Biochemist: A lysine stands out among the mostly hydrophobic strand residues at this site on human Mucin-6 (MUC6), and the design facing it is a 91-residue helical minibinder.

Target sequence: GHCSLEGGSFVTTFDARPYRFHGTCTYILLQSPQLPEDGALMAVYDKSGVSHSETSLVAVVYLSRQDKIVISQDEVVTNNGEAKWLPYKTRNITVFRQTSTHLQMATSFGLELVVQLRPIFQAYVTVGPQFRGQTRGLCGNFNGDTTDDFTTSMGIAEGTASLFVDSWRAGNCPAALERETDPCS

Starting binder: GSEELFERAKELIDRAIEAARRGDFEEAKRLLDEAFKLIEEAARRGLDEDLIEALRWAAKLVREGIEAGNPKLIRIAKYILMIVYWEVERR

Backbone model:
Amino acid sequence: GHCSLEGGSFVTTFDARPYRFHGTCTYILLQSPQLPEDGALMAVYDKSGVSHSETSLVAVVYLSRQDKIVISQDEVVTNNGEAKWLPYKTRNITVFRQTSTHLQMATSFGLELVVQLRPIFQAYVTVGPQFRGQTRGLCGNFNGDTTDDFTTSMGIAEGTASLFVDSWRAGNCPAALERETDPCS
Amino acid sequence: GSEELFERAKELIDRAIEAARRGDFEEAKRLLDEAFKLIEEAARRGLDEDLIEALRWAAKLVREGIEAGNPKLIRIAKYILMIVYWEVERR
């Protein structure tokens, strides 16, 4: 399964449902019982002067009881508050420079993250087949059905991206701009 | 209670980030020293260890950013503070 976070706050779910949102928050991209130690993948969005979108991706965070890995648009990788030289390896996770413009986080538990650093900070999430039907968050539920990919943190399938995205907020931030819609795509 | 110390420590780290961003490193260090004291008091009062570690994580990055002259670490500390409330809600 593939989920992408591309410029201007565009997302394509594991079931290939595209959407866009506007927000300046941390959001849960992926939670699953397949991630060890209560793992979650999160995305941080902030205002940007780089594109004509109102918000853009600024960091991706993998968080579990063992690891707190941040990959930022500033090309810095940290774990548990310490900056790390690449290649960086833990027991289950390896982070390395894939190319001059891309970083990769590979794991032993079927999660792979590729981060494009330039020209625009973007992220590409790949999960193995064991995740099928067992994901939640902005990347959807990976059940082969796009009609319920907008399932909220309370388990309610919504028809609009804004309610769905707002339900997956994480961190200290105001509610998303629920009345705004993207006039372009 | 320990939650009040946690919230105050978080506020002190956020203020330290702001001071460091404008180059006021003496003020940033002072705020961090106070924050570490509150974090350790909250830990003694039995605040959840994961929350304590998250605050230590953010404060450590601000200190490292100041010491290394690396503003990227200070920006990452801000992203971490944005996540700390989610750790509370997870519980």

What kind of evidence do we have?

Structural biologist: Every structure and outcome here is a computed prediction, and none has been tested by experiment. The starting binder has no reliable placement on the target.

Biochemist: Should I expect the binder mutations W57Y/I76L/M82L to leave binding as it is, or change it?

Structural biologist: Leave it about as it is, by the prediction. Position 57 on helix 3 gets a smaller aromatic ring, while 76 and 82 on helix 4 stay hydrophobic. Neither version docks convincingly, so there are no trustworthy contacts to compare. The start remains the running best.

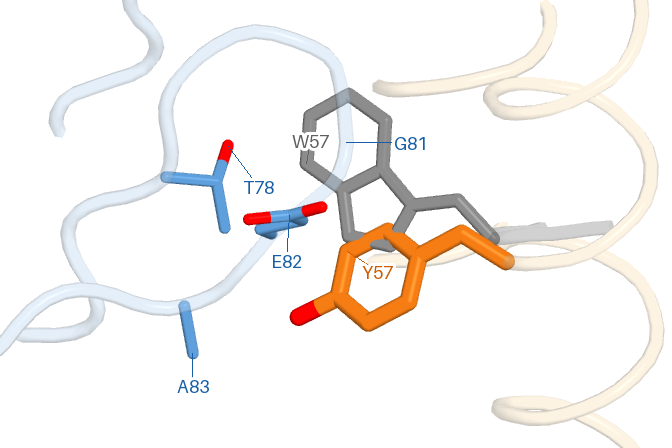
W57Y near target T78, G81, E82 and A83, with the old binder laid onto the new pose, the old side chain gray, the new one orange and target residues blue. Each close-up shows one of several predicted models, with close polar atoms joined by dashes; some don't hold up in repeat predictions, and the text doesn't count them.

Biochemist: Briefly: I76V/I83V and binding?

Structural biologist: No real effect is predicted. Each mutation trims a carbon from a branched side chain on helix 4. The binder's placement stays uncertain, and neither is kept.

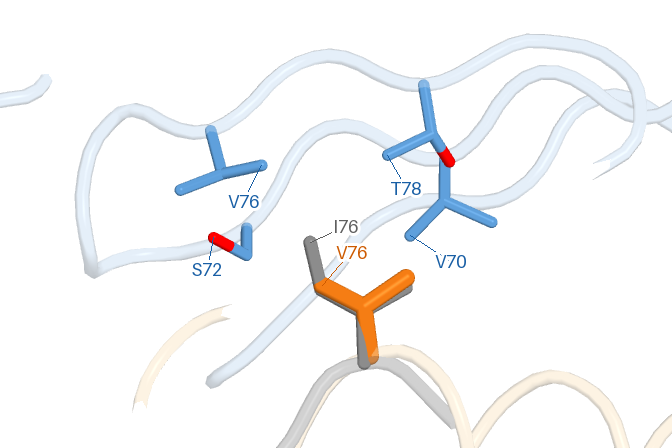
I76V with target V70, S72, V76 and T78.

Biochemist: Frankly, is W57Y/K72R bad news for binding?

Structural biologist: No, it's neutral news: predicted binding is as poor as before. Arginine preserves the positive charge at 72 on helix 4, and pairing it with the tyrosine yields no credible docking. We stay with the start.

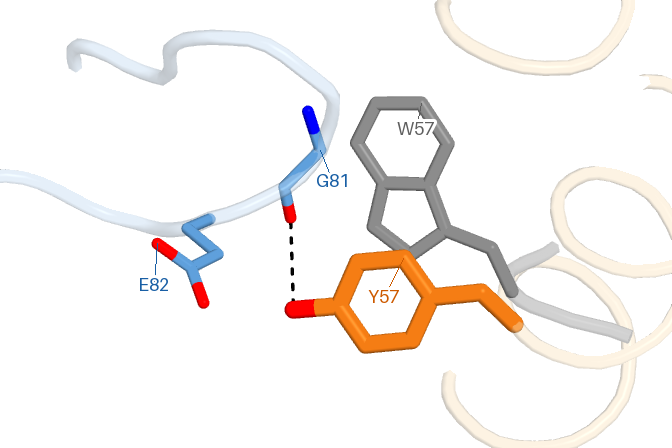
W57Y near target G81 and E82, with the old binder laid onto the new pose.

Biochemist: Should I expect W57Y/I76V/I80L/M82V to change binding?

Structural biologist: Yes, for the better in the model, and this becomes the running best. The binder now has a defined position. Its Y57 rests against target loop residues N80 and G81. Along helix 4, binder V76 meets the target's V70, V76 and T78, binder L80 lies against target K68, and binder V82 grazes target T26 and A170.

Aliphatic side chains plausibly suit these strands, since even lysine offers a hydrocarbon stem. W57Y and I76V each appear earlier without helping, but this step cannot separate the effects of I80L, M82V and the combination.

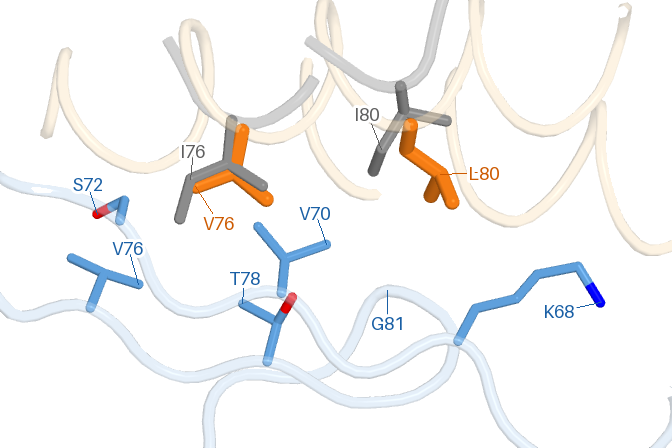
I76V/I80L with target K68, V70, S72, V76, T78 and G81.

Biochemist: In short, what does R75M do to binding?

Structural biologist: It severely impairs predicted binding. Binder R75, on helix 4, forms a salt bridge with D74 in a target loop. Methionine is also long but has no charge, and with it the binder loses its defined position. Because the mutation comes alone, I infer that the charge pair helps anchor the helix. R75 stays.

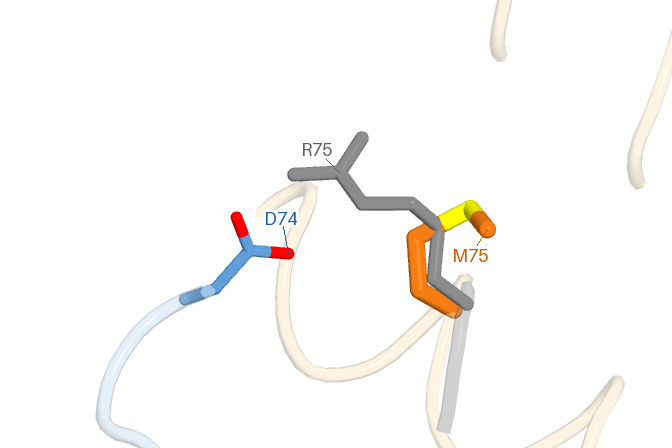
R75M with target D74.

Biochemist: Is Y79W/V82Q/I83V bad news for binding?

Structural biologist: No, good news: predicted binding rises, and these helix 4 mutations are carried forward. Binder W79 keeps the tyrosine's contacts with target V44, V58 and A59 and also reaches S72, so the larger ring seems to fit this hydrophobic patch. At 82, a glancing valine gives way to a glutamine that hydrogen bonds to the backbone of target N172. Binder V83 keeps the isoleucine's contacts with target M42 and L63, exchanging V61 for T26.

A salt bridge between binder K60 and target E82 is lost along the way. The net gain belongs to the mutations as a set.

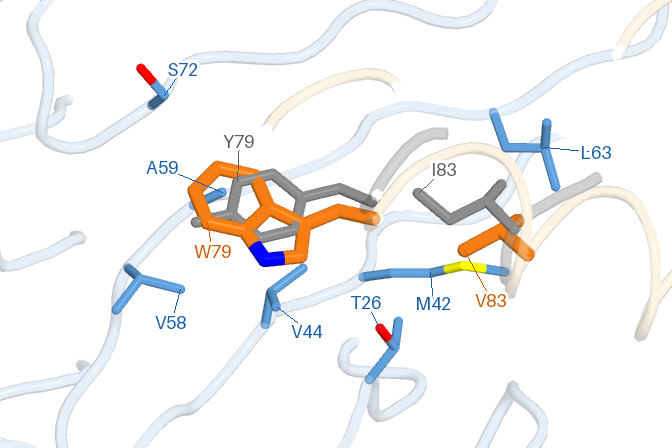
Y79W/I83V with target T26, M42, V44, V58, A59, L63 and S72.

Biochemist: Would D50E/Y85W/E89D leave binding intact, or change it?

Structural biologist: Change it greatly for the better, in the prediction, giving a new running best. Yet position 50 on helix 3 and positions 85 and 89 on helix 4 make no lasting contact with the target, before or after. The acids change length and the aromatic ring grows.

Elsewhere, binder Y57 gains a hydrogen bond to target N80, binder W79 reaches target V70, and binder V83 meets target K68. Binder L61 leaves target G81, and binder V84 leaves target K68. The binder may be settling differently, but the contacts don't explain so large a gain.

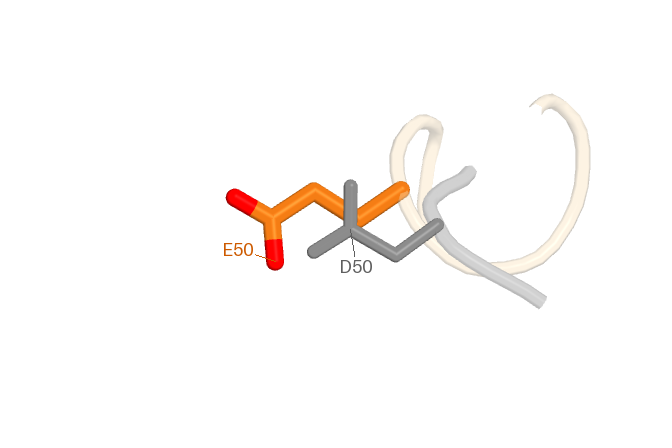
D50E, with no target residue close enough to be drawn.

Biochemist: Briefly: L73W/Q82M and binding?

Structural biologist: Impairs it badly in the model, with no dependable docking left, so both are dropped. On helix 4, binder L73 only skims the target's V76, T78, G81 and A83, and tryptophan may be too bulky there. Methionine at 82 cannot reproduce glutamine's hydrogen bond to target N172. Either mutation, or both, could be responsible.

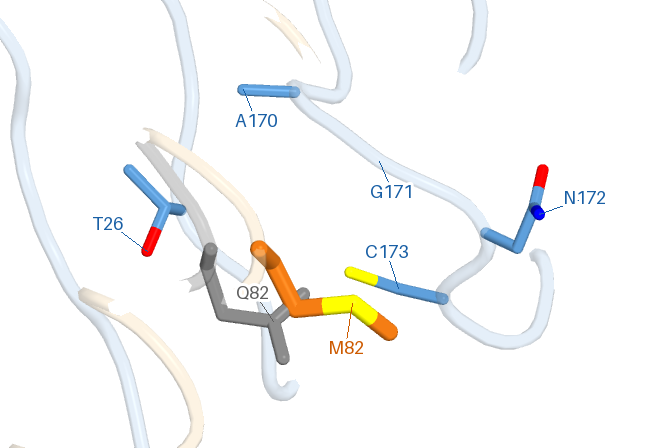
Q82M with target T26, A170, G171, N172 and C173.

Biochemist: Honestly, is G65A/Q82V bad news for binding?

Structural biologist: No, good news: computed binding improves, and both join the running best. Position 82 gives up its hydrogen bond to target N172, and the valine just brushes target T26, A170 and G171, so that bond appears dispensable. Position 65 has no persistent target contact as either residue. Alanine favors a helix more than glycine does and may steady helix 3, though its share of the gain is not isolated.

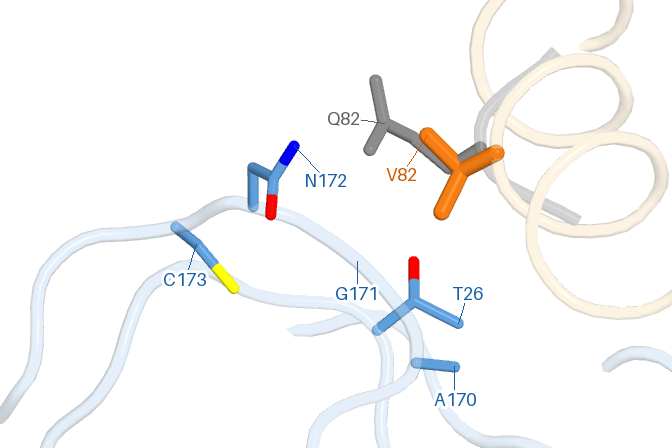
Q82V with target T26, A170, G171, N172 and C173.

Biochemist: Should I expect A77V/K78A to leave binding intact?

Structural biologist: Expect it to change slightly for the worse. Neither helix 4 position holds on to the target in either version, but binder W79 loses touch with target V70. Valine is less comfortable in a helix than alanine, so a small shift of helix 4 is one possible cause. The running best stands.

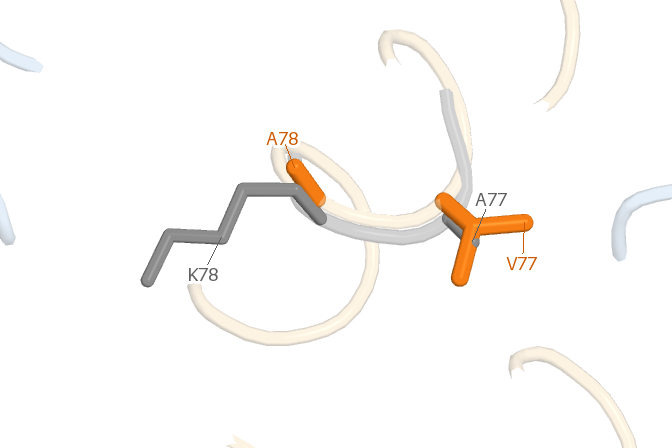
A77V/K78A, with no target residue near enough to be shown.

Biochemist: K72N and binding?

Structural biologist: Essentially no predicted effect. Asparagine sits against the target's D74 and V76 just as lysine does. Binder V82 presses closer to target A170 and binder W86 reaches target Q31, without a net benefit, so K72 stays. The positive charge at 72 seems optional, in contrast to R75, although both residues meet target D74.

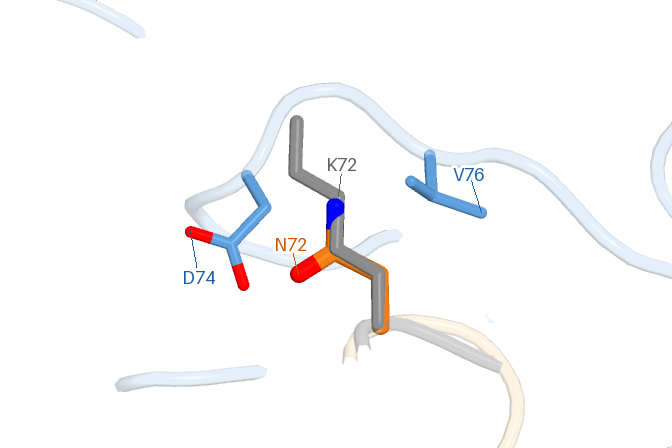
K72N with target D74 and V76.

Biochemist: Is W86M bad news for binding?

Structural biologist: Yes, predicted binding suffers. Binder W86, on helix 4, spans target I28, M42, L63 and A170, whereas methionine retains only M42 and A170. Binder E87 also loses its contact with target L63.

There are gains: binder V82 against target A170, binder V83 against target M42, and a hydrogen bond from binder R90 to the backbone of target R169. They apparently don't make up for the broad ring's coverage of the hydrophobic surface. We keep W86.

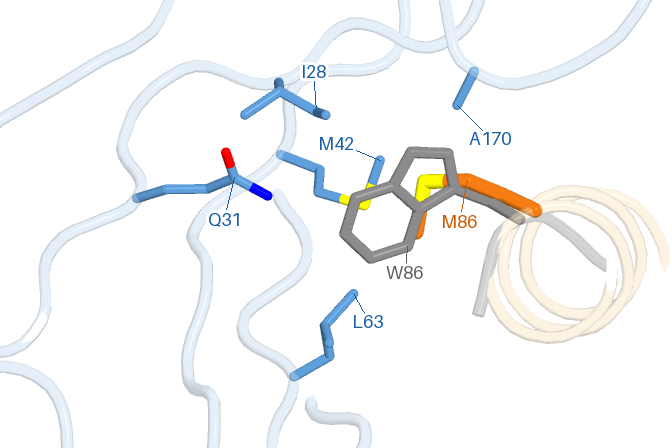
W86M with target I28, Q31, M42, L63 and A170.

Biochemist: Will A65G/L80F/V82M leave binding intact, or change it?

Structural biologist: Change it much for the worse, as modelled. The binder can no longer be placed reliably, and none of these is kept. Glycine may loosen helix 3. Phenylalanine may crowd the spot where binder L80 lies on target K68 and V70, and methionine may be too long where binder V82 skirts target T26, A170 and G171. Every design with M82 lacks a convincing placement, which is suggestive, but no step changes that position alone.

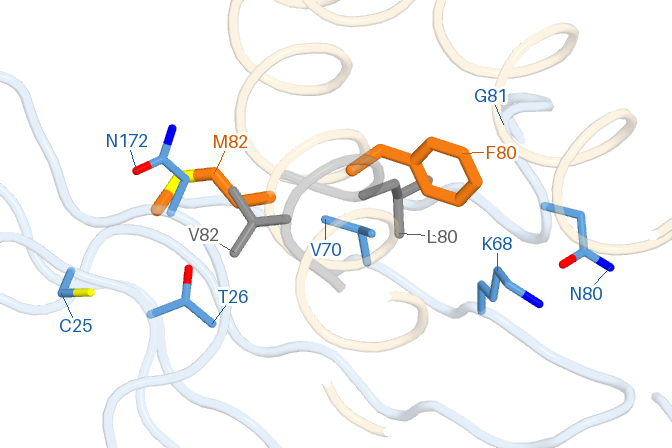
L80F/V82M with target residues including T26, K68, V70, G171 and N172.

Biochemist: Briefly: A54E/A77V/K78R and binding?

Structural biologist: Impairs it, by the prediction, so the running best is unchanged. Neither 54 on helix 3 nor 77 and 78 on helix 4 engage the target steadily, before or after. Elsewhere, binder R21 gains a salt bridge with target D182 and binder V83 meets target M42, but binder E18 comes near the like charge of target E178. Binder W79 again parts from target V70. Both steps containing A77V show that loss, which makes it a suspect without proving the case.

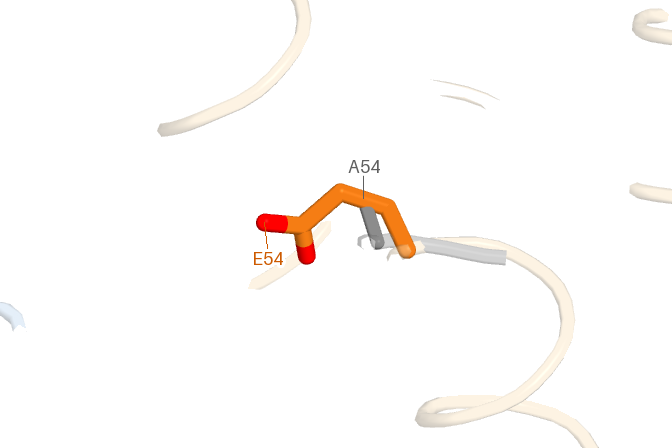
A54E, with no target residue within drawing range.

Biochemist: Which design is best overall?

Structural biologist: The one reached with G65A/Q82V. Relative to the start it carries D50E/W57Y/G65A/I76V/Y79W/I80L/M82V/I83V/Y85W/E89D, and it is predicted to bind far better, with a confidently modelled interface.

Final binder: GSEELFERAKELIDRAIEAARRGDFEEAKRLLDEAFKLIEEAARRGLDEELIEALRYAAKLVREAIEAGNPKLIRVAKWLLVVVWWEVDRR

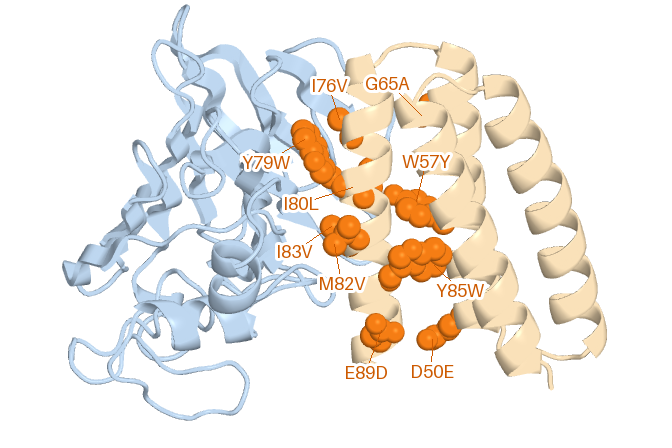
The whole final complex, with the target pale blue, the binder pale orange and the side chains that differ from the start as orange spheres.

Biochemist: So what does this target want from a binder?

Structural biologist: The predictions favor helix 4 lying across the target's hydrophobic strands, with a salt bridge toward each end: binder R75 to target D74, and binder E87 to target K68. The best evidence, from single mutations, is for a positive side chain at 75 and a broad aromatic at 86, over target I28, M42 and L63. Position 72 accepts lysine or asparagine.

From grouped mutations, the predictions favor tryptophan at 79 over target V44, V58, A59 and V70, modest aliphatics at 76, 80 and 83, and tyrosine at 57 beside target N80. Valine or glutamine serves at 82. Binder E50, A65, W85 and D89 come with predicted gains despite lying off the interface.

They argue against methionine at 75 or 86 and, less certainly, against methionine at 82, bulky aromatics at 73 or 80, and valine at 77.